Designing a helical binder for a charged and aromatic surface

How can a small protein grip a surface where oily side chains lie among charged ones? It has to cover the nonpolar groups without cutting the charges off from water or an opposite charge. The target here is a core-binding (CB) domain-containing protein from Carnobacterium maltaromaticum. All structures and binding effects described here are computed, and none has been measured.

Target sequence: MFNNDECVNLYIVYLKTKNLSSKTIVKRKSTLKRYLFFVKRVYINKNQKREYLEYLLLACKKNTVMSYVIDLRNFYDVLINFYDFKLENHFKEINMKTGFRNVEFFYKEEIEKILLDMEQSKNVTMFQRFIFELWLFVKCCG

Starting binder, a 63-residue minibinder: MSLAEIYAERLEEPAAEIQRRRAARIRENGDLSDEENEADMQELEEVQILAYQEAKRIWEAQQ

In silico complex, binder last:
Amino acid sequence: MFNNDECVNLYIVYLKTKNLSSKTIVKRKSTLKRYLFFVKRVYINKNQKREYLEYLLLACKKNTVMSYVIDLRNFYDVLINFYDFKLENHFKEINMKTGFRNVEFFYKEEIEKILLDMEQSKNVTMFQRFIFELWLFVKCCG
Amino acid sequence: MSLAEIYAERLEEPAAEIQRRRAARIRENGDLSDEENEADMQELEEVQILAYQEAKRIWEAQQ
Repeated sequence: MFNNDECVNLYIVYLKTKNLSSKTIVKRKSTLKRYLFFVKRVYINKNQKREYLEYLLLACKKNTVMSYVIDLRNFYDVLINFYDFKLENHFKEINMKTGFRNVEFFYKEEIEKILLDMEQSKNVTMFQRFIFELWLFVKCCG
Repeated sequence: MSLAEIYAERLEEPAAEIQRRRAARIRENGDLSDEENEADMQELEEVQILAYQEAKRIWEAQQ
């Protein structure tokens, strides 16, 4: 079977055949690298998917989480449908627009706990976000 | 301590190390290449994930 880097490369080759912009391809590659660093493998279970989503909801704004989920869903769809991989696409049933329609993945109490933790840590979280944004600003303006 | 607070604490020094290295490179070379920038962004993402995973382990042990 293909390792993580080989799976990413197969996907990038596919995206290039679909004439997507280089900017879009770079974004999707970055999304995959972040994801695979967290989960360590392409073949994941339901718990690993839930743990990654819990992390994303803590670290990222909701719209950013939605963008990452859509990219991951597409990655697995391409592996399954174009490259005939025998695995399950755990991101296929996630719908962030209507709240938590798929209760199996996000219990109300889990979401409330995440949001409460973010609010209680506003000053600390804002400091970490400020450090990260300052780092990006130095790159853009330096 | 909340999970977010433990995460922020674990992230502080690794993120600062990346920042210091970037500042030194800019001082030496005047700018960073796109490749250096992407590598630094990836490293920052990795230390964030490692900090979160360690923070979660610590937080769960306290429950």

The binder initially meets the target through its second helix, which lies against the target's helical residues R34, F37, F38, E54, Y55 and L58. Edits are always in the binder. Each mutant is made from, and compared with, the best design so far, called the baseline.

1. What does E12S+L44F, with an edit in each helix, do? Prediction: binding is essentially unchanged. Neither original residue has a stable partner. In a shifted pose, S12 grazes target F127 and F44 rests against target L134, but these new contacts bring no net gain, and the baseline stays.

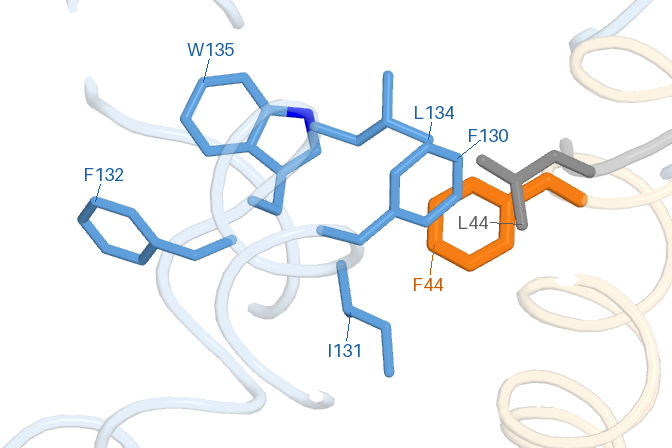
L44F near target F130, L134 and W135, with the old side chain gray, the new one orange and target residues blue. Dashes in these pictures mark polar contacts in a single prediction; only those that persist from model to model count as bonds in the text.

2. How does L32A+N37Q, in the loop and helix 2, compare? Prediction: it leaves binding about the same. Both positions start without lasting contacts. The binder shifts, and A32 and Q37 only brush target C141 and V138, respectively, probably too lightly to matter.

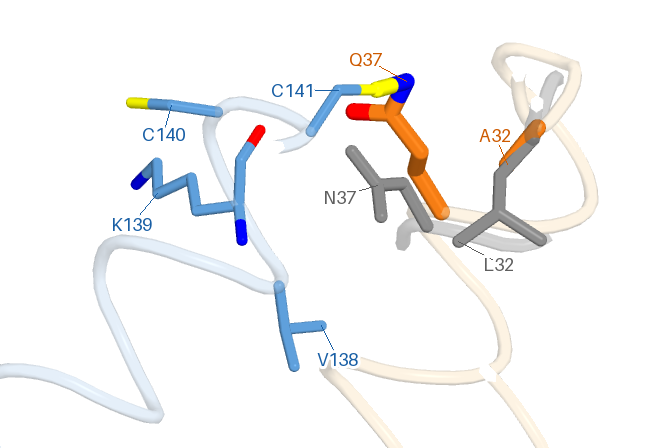
L32A and N37Q with target V138, K139, C140 and C141.

3. What follows from E45Q+E46T, two neighbours in helix 2? Prediction: the pair is expected to weaken binding. In the baseline, E45 forms a salt bridge with target R34 and E46 lies against target F37. The mutant lacks both negative charges and cannot be placed reliably, so either edit could be responsible.

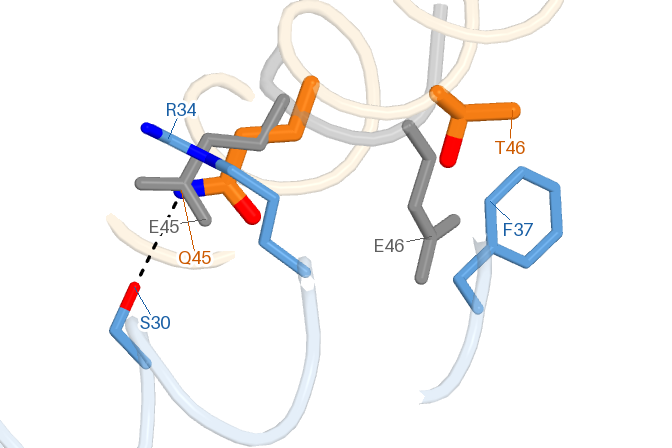
E45Q and E46T with target S30, R34 and F37.

4. What happens with L3Y+E46K? Prediction: binding weakens, and the position of the binder becomes uncertain. L3, in helix 1, has no regular contact to lose, whereas E46 meets target F37. A lysine there may be unwelcome so near target K33 and R34, although an effect of L3Y cannot be excluded.

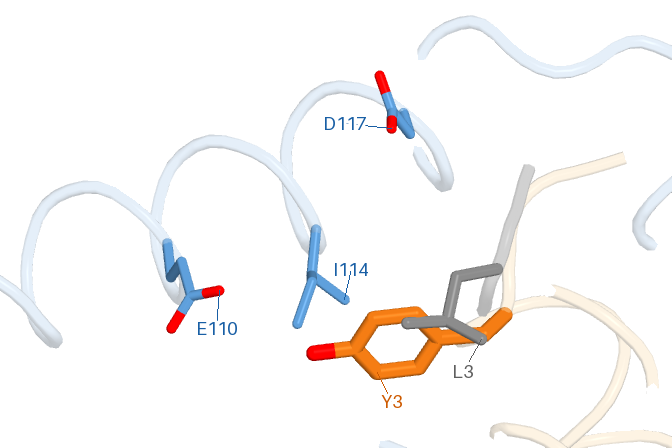
L3Y with target E110, I114 and D117.

5. How does L44M+I49T, both in helix 2, fare? Prediction: these edits weaken binding. L44 has no fixed partner, but I49 nestles among target R34, F37, F38 and Y55. No dependable pose emerges. The likelier cause is the smaller, more polar threonine, which would fill that aromatic hollow poorly.

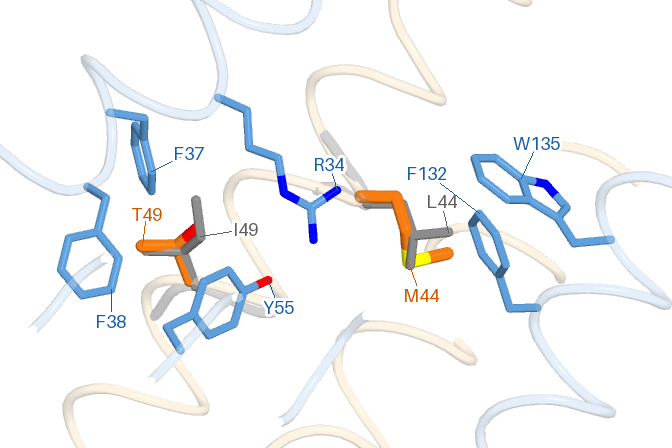
I49T and L44M laid onto the baseline pose, with target R34, F37, F38 and Y55.

6. What comes of E45N+Q48E, about a helical turn apart? Prediction: the pair strengthens binding greatly, and both edits enter the baseline. N45 still lies against target R34, while the salt bridge passes to E48, whose predecessor only skimmed target Y55. As the pose shifts, binder Y7 gains target A59 and binder Q42 gains target K33, while binder Q53 loses its contact and backbone hydrogen bond with target F38. Position 48 may offer the arginine a better-placed acid, though the two edits cannot be separated.

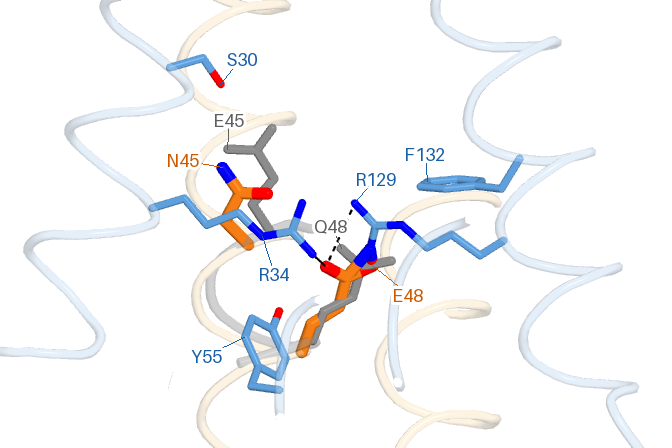
E45N and Q48E with target S30, R34 and Y55.

7. What is the effect of Q19R+R22Y in helix 1? Prediction: binding hardly changes, and the baseline stands. Previously without consistent partners, both positions now reach target L134 in an altered pose. As in mutant 1, touching this leucine comes with no clear benefit.

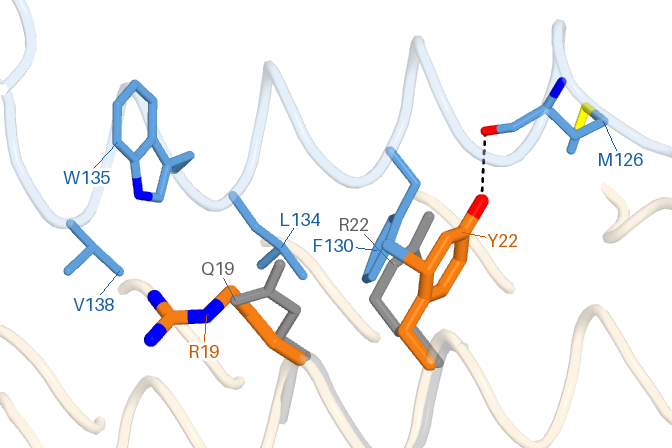
Q19R and R22Y with target F130, L134 and W135, the baseline binder laid onto the new pose.

8. Where does S2T+E38R lead? Prediction: to weaker binding. T2, at the start of the chain, picks up target D117. In helix 2, however, E38 sits against target V26, which R38 scarcely reaches, and the shifted binder loses the contact between its Y7 and target A59. Reversing the charge near this lysine-rich stretch of the target may contribute.

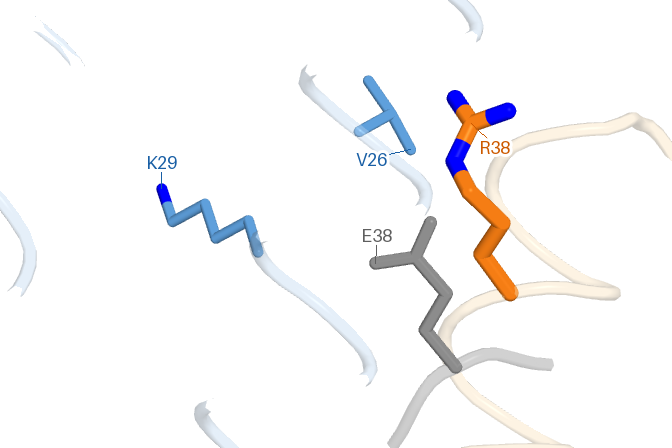
E38R with target V26 and K29.

9. What does R22K+Y52E do? Prediction: it weakens binding severely. R22 has no persistent contact, and lysine keeps its charge. Y52, in helix 2, spreads its ring across target F38, Y55 and L58. The mutant has no trustworthy pose, plausibly because glutamate puts a charge where that nonpolar patch needs cover.

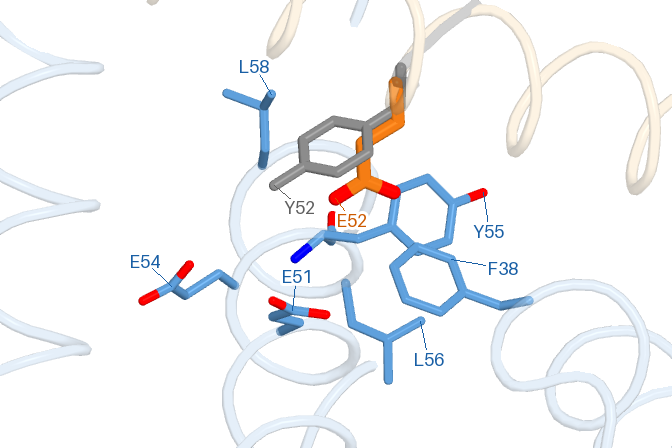
Y52E laid onto the baseline pose, with target F38, E54, Y55 and L58.

10. How does E48K+Y52M compare? Prediction: binding is much weaker, with no reliable placement. Lysine replaces the acid that pairs with target R34, inviting repulsion. Methionine is nonpolar but lacks the flat ring that Y52 lays against target F38, Y55 and L58. Either change could explain the loss.

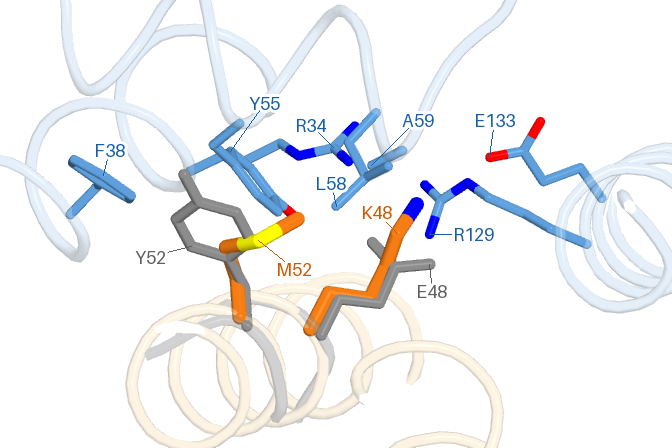
E48K and Y52M laid onto the baseline pose, with target R34, F38, Y55 and L58.

11. What results from L11T+E46D? Prediction: this mutant weakens binding. Position 11, in helix 1, has no sustained contact before or after, and D46 still meets target F37. The pose moves, parting binder Y7 from target A59. The contacts offer little explanation, though both new residues favor helices less than those they replace.

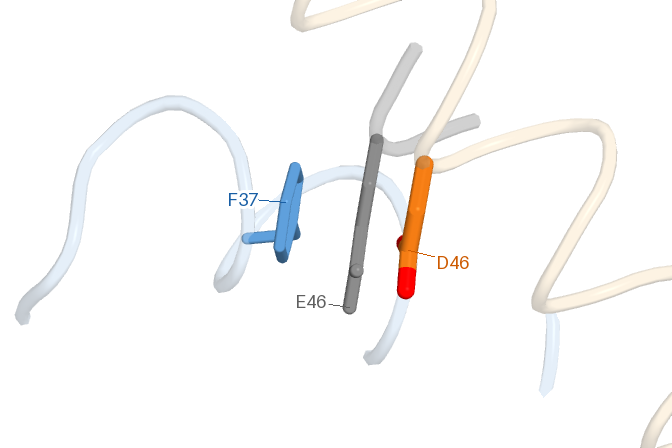
E46D with target F37.

12. What about E48I+K56T, both in helix 2? Prediction: a large loss of binding. The baseline pairs E48 with target R34 and K56 with target E54. Neutral side chains can form neither salt bridge, which probably explains why the mutant cannot be positioned with confidence.

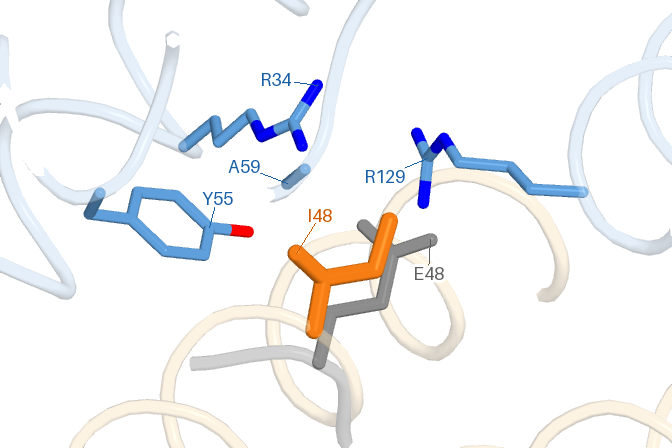
E48I laid onto the baseline pose, with target R34, Y55 and A59.

13. How does I26M+K56Q turn out? Prediction: binding weakens sharply, and the pose is unresolved. I26, in helix 1, has no stable partner, so suspicion falls on K56Q. Glutamine can form hydrogen bonds but cannot offer target E54 the positive charge that lysine does.

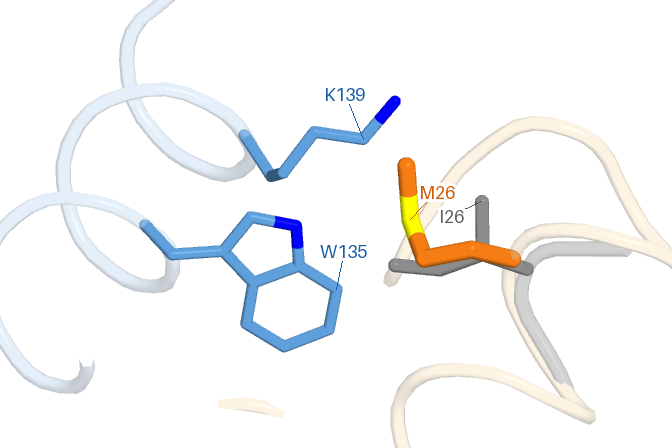
I26M laid onto the baseline pose, with target W135 and K139.

14. What happens with Y7F+M41F, a phenylalanine in each helix? Prediction: binding strengthens markedly, and both edits join the baseline. F7 keeps the tyrosine's contact with target L58 but leaves A59. M41 grazes target V26, whereas F41 lightly meets target S30 and Y68. In the shifted pose, binder E48 also settles against target Y55. Better seating of the whole binder may be the reason, since the edited residues' own contacts explain little.

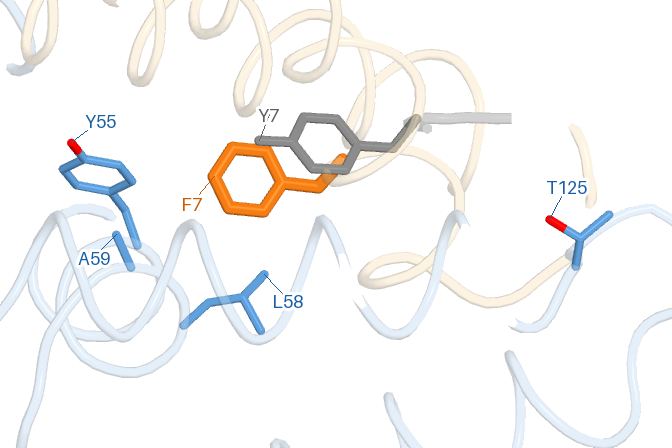
Y7F with target Y55, L58 and A59.

15. What follows from E46I+K56R? Prediction: the pair weakens binding substantially. I46 keeps contact with target F37 and R56 keeps the salt bridge to target E54, but R56 also comes close to the target's positive R50. The binder shifts, and its Q42 leaves target K33. Repulsion between the arginines may contribute, as may losing the acid at 46.

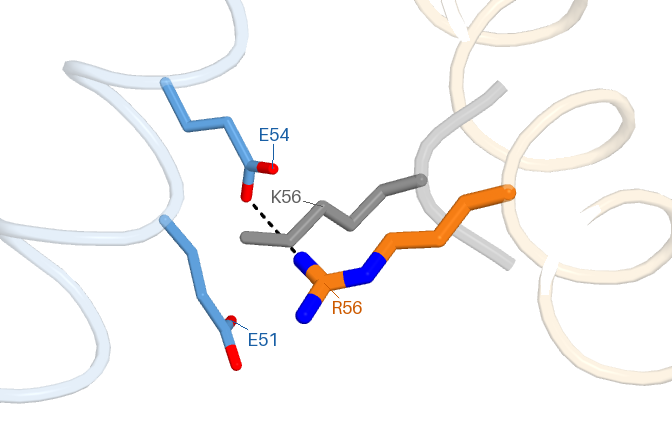
K56R with target E51 and E54.

16. How does A4H+N45E fare? Prediction: binding is weaker. In helix 1, A4 just reaches target L58, while H4 lies against both L58 and V124. E45 adds a salt bridge to its contact with target R34, and binder I26 gains target F137. These added contacts do not explain the loss. Perhaps E45 and E48 repel each other around one arginine, or histidine fits poorly.

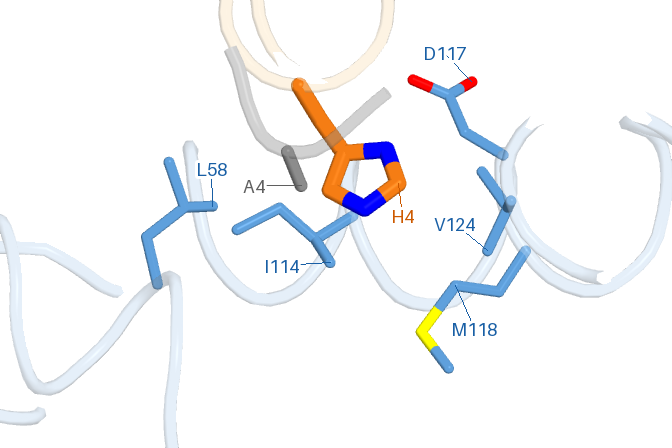
A4H with target L58, D117 and V124.

17. What is the effect of A4R+E48T? Prediction: it weakens binding greatly. In a shifted pose, R4 makes fuller contact with target L58 than alanine does. T48 still touches target Y55 but lacks both the glutamate's hydrogen bond to it and the salt bridge to target R34. Those losses are the likely cause, consistent with mutants 10 and 12, though A4R may share the blame.

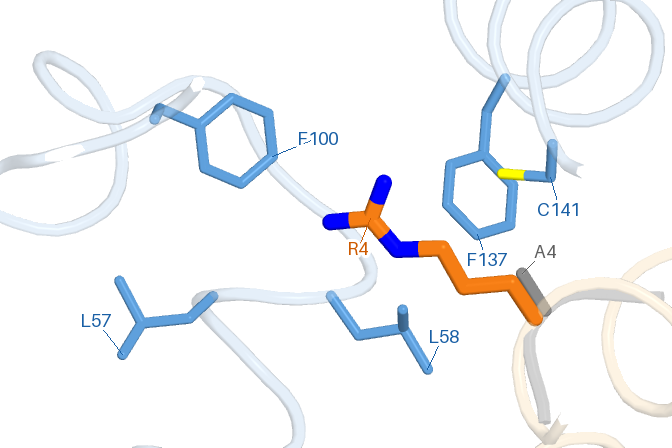
A4R with target L57 and L58, the baseline binder laid onto the new pose.

The best design overall is mutant 14, which carries Y7F+M41F+E45N+Q48E. It is predicted to bind far more strongly than the starting binder, and its interface is modelled with confidence.

Final sequence: MSLAEIFAERLEEPAAEIQRRRAARIRENGDLSDEENEADFQELNEVEILAYQEAKRIWEAQQ

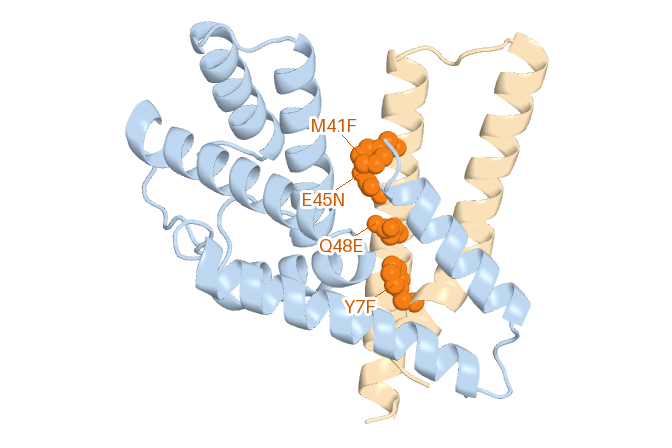
The final complex, with the target pale blue, the binder pale orange and side chains that differ from the start as orange spheres.

What does this target want from a binder? Because the edits come in pairs, preferences at single positions are inferences. The predictions favor a nonpolar centre on helix 2, with isoleucine at 49 and tyrosine at 52 covering the target's F37, F38, Y55 and L58. Binder L50 adds cover on F37, and F7 reaches L58 from helix 1. Phenylalanine at 7 is favored together with phenylalanine at 41.

Around that centre, the predictions favor well-placed charges: glutamate at 48 for target R34 and Y55, and lysine at 56 for target E54. Neutral N45 beside target R34, E46 against target F37 and Q42 against target K33 complete the interface. They argue against a small polar residue at 49, losing the ring at 52, replacing E46, E48 or K56, and probably a second acid at 45. Extra peripheral contacts, such as those with target L134, bring no predicted gain.